# Reading a Binder Interface on a Response Regulator

Target, a response regulator transcription factor from Chloroflexota (possibly one domain of it): MARAEAVLRRVKGKVQQVLTRGAITLNETTGAVTVDDEPVALSQAQMALLATFMRHPNQVLTREQLISLTFSNDFEGFDRAIDSQIARLRKQINRDGREPIQTVYGAGYRFVSEDA

Starting binder, a minibinder of 75 residues: SSEEERERRRRLRKAVFELGEFLDAAESLEELEEIREFVNKLVRKYGDTPELRELRRRLERAFREIRREEARRRQ

The predicted pose of the binder on its target:
Amino acid sequence: MARAEAVLRRVKGKVQQVLTRGAITLNETTGAVTVDDEPVALSQAQMALLATFMRHPNQVLTREQLISLTFSNDFEGFDRAIDSQIARLRKQINRDGREPIQTVYGAGYRFVSEDA
Amino acid sequence: SSEEERERRRRLRKAVFELGEFLDAAESLEELEEIREFVNKLVRKYGDTPELRELRRRLERAFREIRREEARRRQ
């Protein structure tokens, strides 16, 4: 059945301990992150934000959506704090001319992925 | 204690941990003010627990450090 096979492939294709988007690989079980196969040290919050972005490629996420999808508490009104965490995350994953997390004016942030 | 009480404590510990992550990232008074507001919300909900007292002490230190940095830049 195409639908059952698609569900199995989606589960297997997202062995869901490891996420890969472009040059970024994230092991959700261990918290290990690599960019261009080089290890990158992220805080737990940064790793969690990255995972949220990688699960929603090319989707504009508001600050409220990022918080709700990433953390166990809805930190209402955390615009400055969430921006600071994303800025730190960007510093760790950006490479020469590649900035996978982009600001979308008036809306939030987007993780740009070519394999969307 | 009930399973509900254990869940409540787990939610508190997780919220405190998450706030600590935001506090470590904070570089401005505006960020610290956001964090303070949520800490006050948690104190209203859970009481003045040891975890929240410690987080508040960390927050107060961060406020003093940033204010001191601002004062130095003005001299």

Response regulators are the output half of bacterial two-component signalling. The effect of every mutation here is inferred from how a structure prediction model rates the interface, and the structures are modelled too; nothing is measured.

## The site

The binder sets two helices against the target. On the target side, a loop supplies three aromatic residues, F71, F75 and F78, with the polar S72 and N73 among them. Next to it lie helical residues: A81 and I82, which are greasy, S84 and Q85, which are polar, and the positively charged R80 and R88. Q44 and A45 sit at another edge, beside S43.

In the starting design, the binder's helix 1 places F22 among F71, F75, F78, A81, I82 and Q85, with L19 on F75 and F78, and F17 on Q44. E18 hydrogen-bonds to S72. Helix 2 brings a row of acids, E30, E31 and E34, towards R80 and S84, while I35 and F38 meet the aromatic loop. Each design below is compared with the template, meaning the best design so far.

## The arginine edge and the helix 1 rim

Q: In the template, the binder's E34 sits on helix 2, resting against the target's F78 and R80, and its side chain hydrogen-bonds to the backbone of D79, R80 and A81. True or false: E34→D would boost the binder's predicted affinity for the target.

A: False; predicted affinity goes down. D34 forms a salt bridge with R80 but loses F78 and all three backbone hydrogen bonds. Aspartate keeps the charge on a shorter side chain, which probably costs it reach. The template stays as it was.

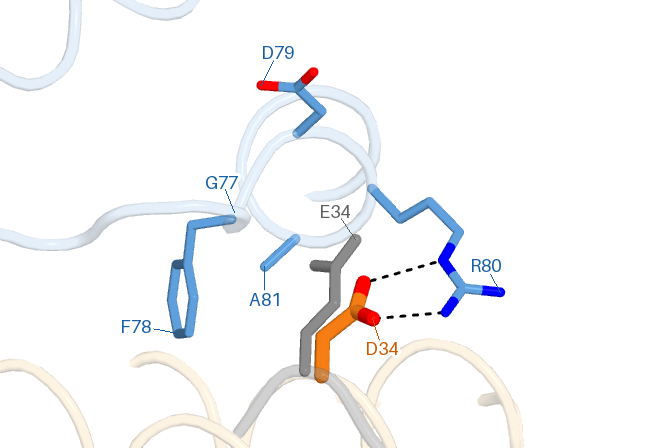
Close-up of E34→D, with the old side chain gray, the new one orange and the target's G77, F78, D79, R80 and A81 blue. The close-ups each come from a single predicted structure, whose polar contacts are dashed; only those that persist from model to model count as bonds in the text.

Q: D24 is on helix 1, and only its backbone bonds to the target, at R88. Does the D24→Q design still hold onto the target as well as before?

A: Yes, just as well, by the model's estimate. Q24 has no lasting contact with the target. The old aspartate side chain had none either, which may be why changing it matters so little. The template is unchanged.

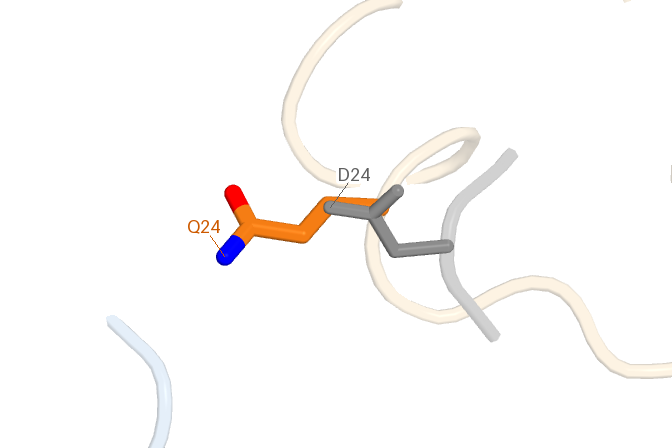
Close-up of D24→Q, where no target residue is close enough to be drawn.

## The aromatic loop

Q: Three mutations come together: K14→F, A15→V and E27→P. K14 and A15, on helix 1, only graze the target, K14 at S72 and N73, A15 at N73 and F75. E27, in the loop between the helices, has no lasting contact. Would swapping the template for this design improve our predicted hit?

A: No, the model expects a large setback. It no longer places the binder with confidence, so there are no new contacts to read. Proline can disturb local structure and the other two side chains are bulkier, but the trio can't be untangled. The template stays.

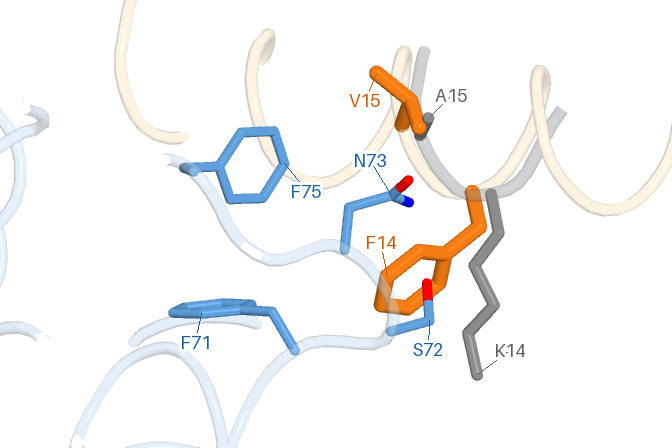
Close-up of K14→F and A15→V, laid onto the earlier design's pose, with the target's F71, S72, N73 and F75.

Q: L19, on helix 1, rests against F75 and F78. True or false: L19→F would boost the binder's predicted affinity.

A: False; predicted affinity stays level. F19 keeps F75 and F78 and adds D74, while F17 loses its contact with Q44. Both side chains are hydrophobic, so the aromatic loop probably accepts either. The template is kept.

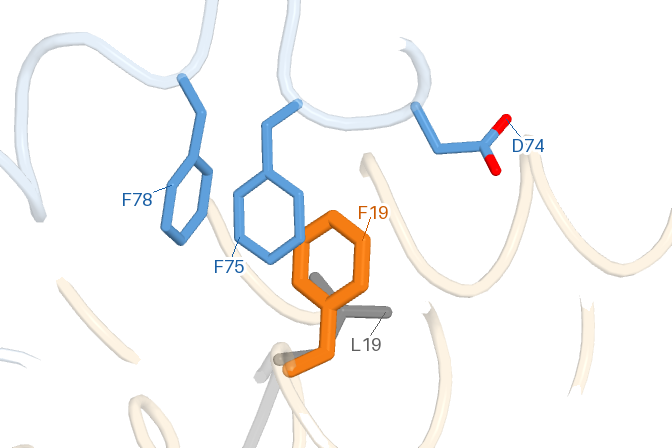
Close-up of L19→F, with the target's D74, F75 and F78.

Q: F38 is on helix 2, against N73, F75 and F78. Glutamine is polar and not aromatic. Does the F38→Q design still hold onto the target as well as before?

A: Yes, and the model expects it to hold better. Q38 still rests on F75 and F78, and its side chain now hydrogen-bonds to the backbone of E76. A polar side chain that can do both probably suits this mixed surface. This design becomes the template, so Q38 is carried forward.

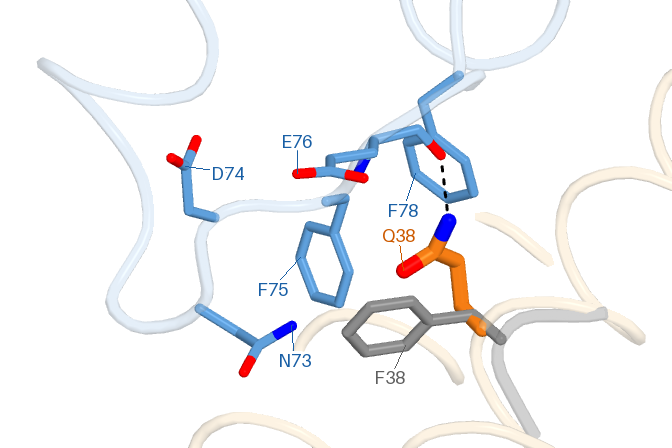
Close-up of F38→Q, with the target's N73, D74, F75, E76 and F78.

## The central pocket and the acidic row

Q: In the new template, F22 on helix 1 touches F71, F78, A81, I82 and Q85. Would swapping the template for the F22→L design improve our predicted hit?

A: No, a large setback is predicted. L22 keeps F71 and F78 and picks up A45, but loses A81, I82 and Q85. Leucine is smaller and lacks the aromatic ring, so it probably fills this pocket less well. The template with F22 and Q38 stays.

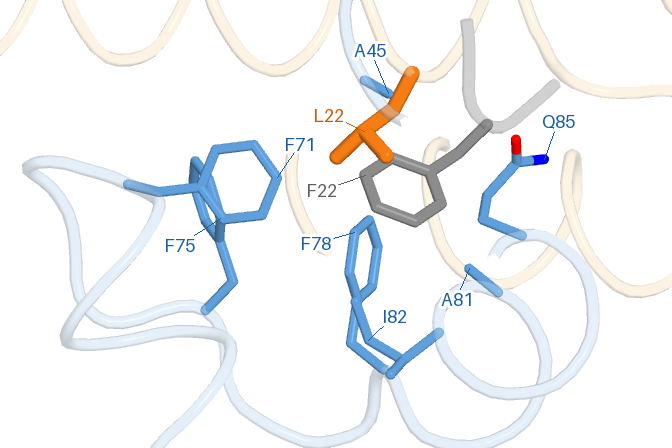
Close-up of F22→L, with the target's A45, F71, F75, F78, A81, I82 and Q85.

Q: Now F17→L, E18→A and E34→Q together. F17 rests on Q44. E18 lies against F71, S72 and F75 and hydrogen-bonds to S72. E34 contacts G77, F78 and R80 and hydrogen-bonds to the backbone of D79, R80 and A81. True or false: this set would boost predicted affinity.

A: False; predicted affinity goes down. L17 no longer has a lasting contact, and A18 loses its hydrogen bonds to S72. Q34 keeps most of its contacts, though without the negative charge. Alanine cannot make E18's side-chain hydrogen bonds, a likely cost, but the three effects are not separated. The template stays.

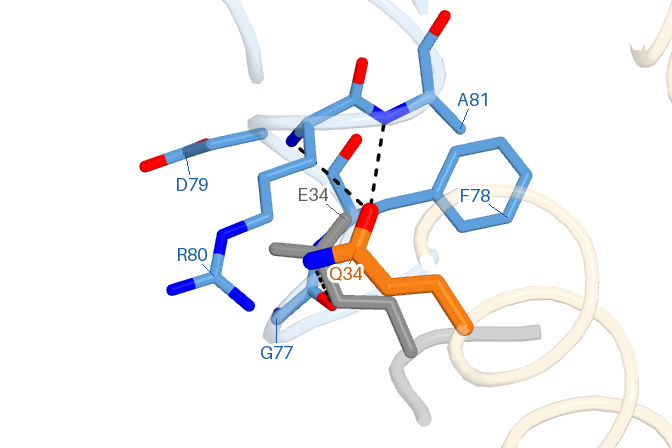
Close-up of E34→Q, with the target's G77, F78, D79, R80 and A81.

Q: The next set is E27→Q, E31→Q and E34→D. In the template, E27 forms a salt bridge with R88, E31 rests on R80 and hydrogen-bonds to S84, and E34 has the contacts just described. Does this design still hold onto the target as well as before?

A: No, the model expects it to hold on far less well. Q27 only brushes S84, and its salt bridge is gone. Q31 reaches the backbone of R80, and D34 forms a salt bridge with R80. Removing two negative charges near two arginines is a plausible cost, though no single mutation can be blamed. The template is unchanged.

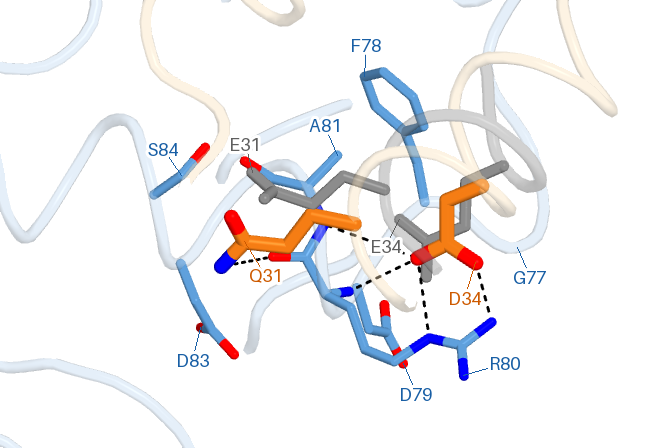
Close-up of E34→D and E31→Q, with the target's G77, F78, D79, R80, A81, D83 and S84.

Q: Next come E27→D, E30→D and E31→Q. E27 and E30 form salt bridges with R88 and R80 respectively, and E31 contacts R80 and S84. Would swapping the template for this design improve our predicted hit?

A: No, another large setback is predicted. The model gives no dependable placement, so there are no contacts to explain it. Two of the acids keep their charge but become shorter, which may matter here. The template stays.

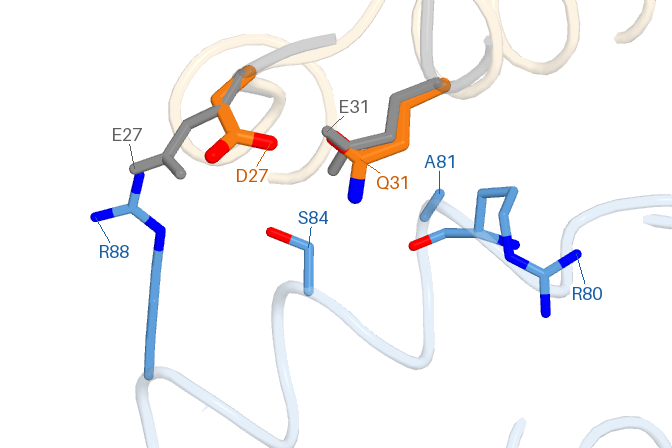
Close-up of E31→Q and E27→D, laid onto the earlier design's pose, with the target's R80, A81, S84 and R88.

Q: L19→F, F22→Q and K41→Q arrive together. L19 rests on F75 and F78, F22 fills the central pocket, and K41 on helix 2 forms a salt bridge with E76. True or false: the set would boost predicted affinity.

A: False; predicted affinity drops sharply, and the model cannot settle the binder on the site. A polar glutamine among the aromatic residues is a likely problem, but the loss of K41's charge comes with it. The template is kept.

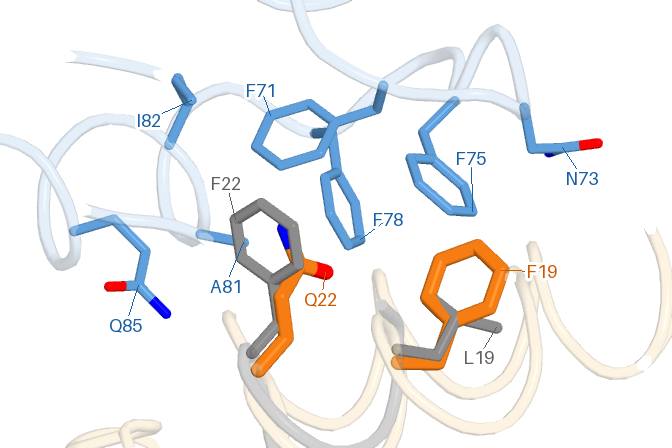
Close-up of F22→Q and L19→F, laid onto the earlier design's pose, with the target's F71, N73, F75, F78, A81, I82 and Q85.

Q: K14→R, E30→Q and E31→F form the next design. K14 lies against S72, E30 forms a salt bridge with R80, and E31 contacts R80 and S84. Does it still hold onto the target as well as before?

A: No, far less well, according to the model. R14 hydrogen-bonds to S72 and F31 rests on F78, A81 and S84, but Q30 has no lasting contact. Two acids beside R80 have gone, a probable loss of charge pairing, though the shares can't be divided. The template stays.

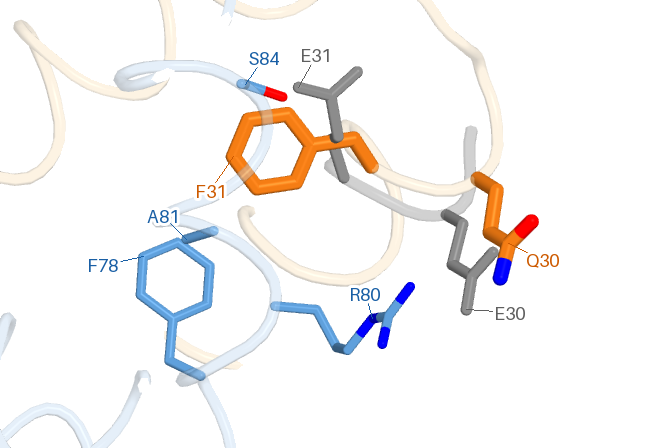
Close-up of E31→F and E30→Q, with the target's F78, R80, A81 and S84.

## Along both helices

Q: A15, on helix 1, rests against N73. Proline often disturbs helices. Would swapping the template for the A15→P design improve our predicted hit?

A: No, it's a lateral change in the prediction. P15 still rests on N73, and no other contact shifts. Both side chains are small and nonpolar, which fits the level result. The template remains.

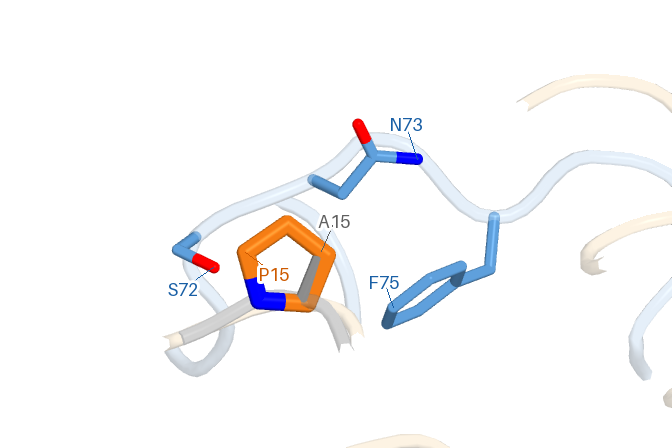
Close-up of A15→P, with the target's S72, N73 and F75.

Q: F17→L, F22→V and I35→W come as a set. F17 touches Q44, F22 fills the central pocket, and I35 on helix 2 rests on F78. True or false: the set would boost predicted affinity.

A: False; predicted affinity falls a long way. The binder has no reliable placement, so the contacts can't say why. Valine is much smaller than phenylalanine and tryptophan much larger than isoleucine, so poor filling is possible. The template is unchanged.

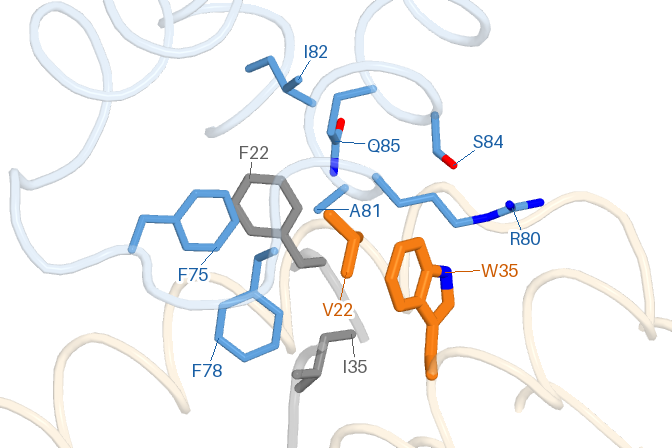
Close-up of F22→V and I35→W, with the target's F75, F78, R80, A81, I82, S84 and Q85.

Q: E34 returns alone, this time as E34→F. The glutamate rests on G77, F78 and R80 and hydrogen-bonds to the backbone of D79, R80 and A81. Does the design still hold onto the target as well as before?

A: No, the prediction is that it holds on far less well, with no trustworthy placement to examine. Phenylalanine's side chain has neither the charge nor the hydrogen-bonding groups of glutamate, a likely handicap beside R80. The template stays.

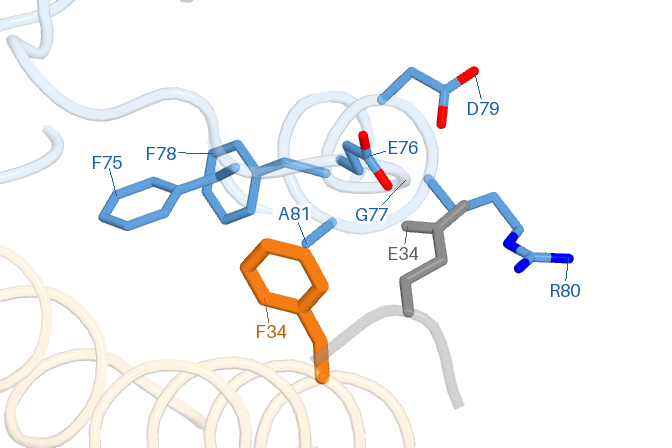
Close-up of E34→F, with the target's F75, E76, G77, F78, D79, R80 and A81.

Q: F17→Y, F22→Y and E27→Q are next. Both tyrosines keep an aromatic ring and add a hydroxyl group; E27 gives up the charge that pairs with R88. Would swapping the template for this design improve our predicted hit?

A: No, a large setback is predicted, again without a confident placement. A hydroxyl in the greasy pocket around F22 may be unwelcome, but the lost charge at 27 is an equally open explanation. The template is kept.

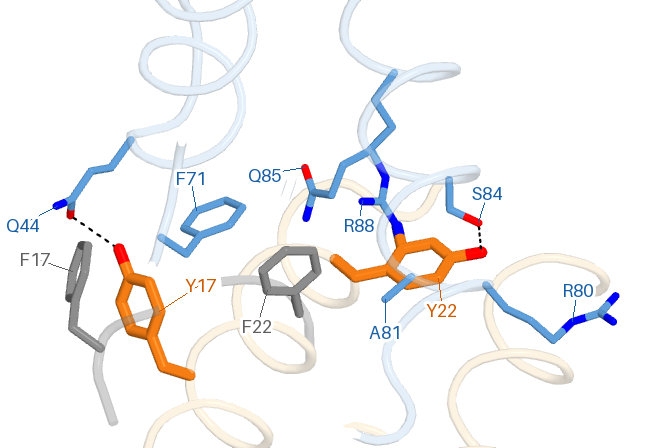
Close-up of F22→Y and F17→Y, with the target's Q44, F71, R80, A81, S84, Q85 and R88.

Q: F17 now changes alone, and its one contact is Q44. True or false: F17→I would boost predicted affinity.

A: False; predicted affinity goes down. I17 has no lasting contact with the target. Isoleucine is smaller and not aromatic, so it probably can't replace what phenylalanine does here. The template stays.

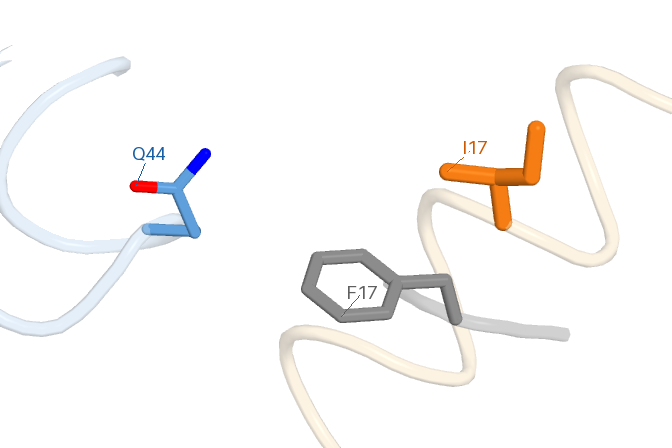
Close-up of F17→I, with the target's Q44.

Q: E3→P, A25→D and E34→D are made together. E3 is on helix 1, away from the target. A25 rests on R88, and its backbone bonds to S84 and R88. E34 has its familiar contacts around R80. Does this design still hold onto the target as well as before?

A: Yes, and it is predicted to hold better. P3 still touches nothing. D25 hydrogen-bonds to S43 and Q85, and D34 forms a salt bridge with R80 while keeping F78. E31 gains a salt bridge with R88, although F17 loses Q44 and E21 loses two hydrogen bonds. The added acid probably suits this polar, positively charged edge, but no one mutation earns the credit. P3, D25 and D34 join Q38 in the template.

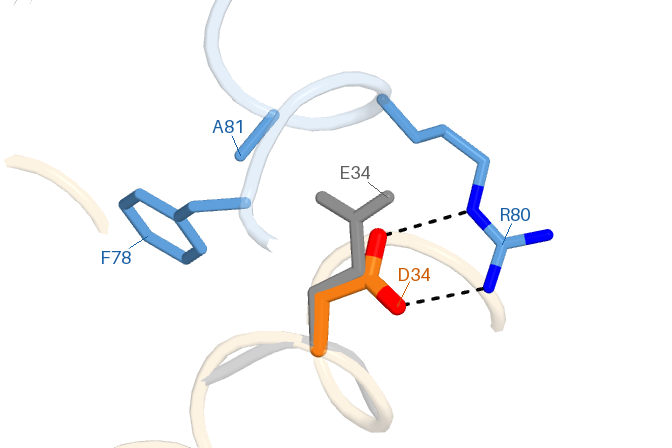
Close-up of E34→D, with the old binder laid onto the new pose and the target's F78, R80 and A81.

## The best design

The last template is the overall best, and it is predicted to be far better than the start. It differs by E3→P, A25→D, E34→D and F38→Q.

Final binder: SSPEERERRRRLRKAVFELGEFLDDAESLEELEDIREQVNKLVRKYGDTPELRELRRRLERAFREIRREEARRRQ

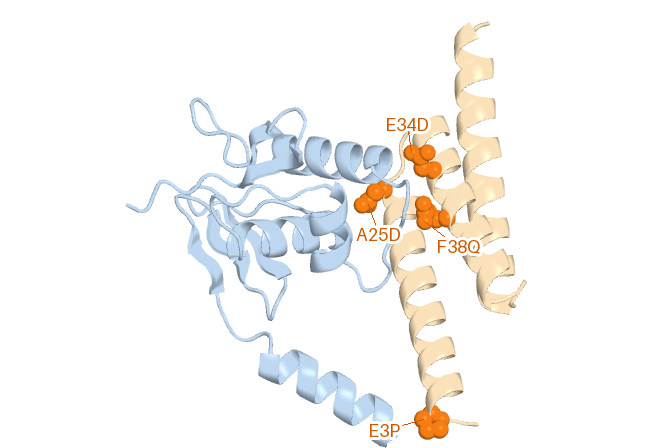
The whole final complex, with the target pale blue, the binder pale orange and the side chains that differ from the start as orange spheres.

## What this target wants from a binder

The predictions favor phenylalanine at binder position 22, among the target's F71, F78, A81 and I82. Leucine alone is much worse there, and valine, glutamine and tyrosine appear only in groups that fail badly. Position 19 accepts leucine or phenylalanine. Position 17 also favors phenylalanine over isoleucine, but the best design loses its contact with Q44, so that contact alone cannot be the whole reason.

Facing R80 and R88, the predictions favor acids at positions 27, 30, 31 and 34. Every group that alters 27, 30 or 31 does much worse, though none isolates a single residue. At 34, phenylalanine is a poor choice, while aspartate depends on its company: worse alone in the starting design, yet part of the best one. Aspartate at 25 is promising beside S43 and Q85, but untested alone.

At position 38, polar glutamine is favored over phenylalanine beside F75, F78 and the backbone of E76. Positions 15 and 24 tolerate the single changes tried, proline and glutamine. What to avoid is a smaller side chain in the central pocket and, more tentatively, the loss of negative charge near the arginines.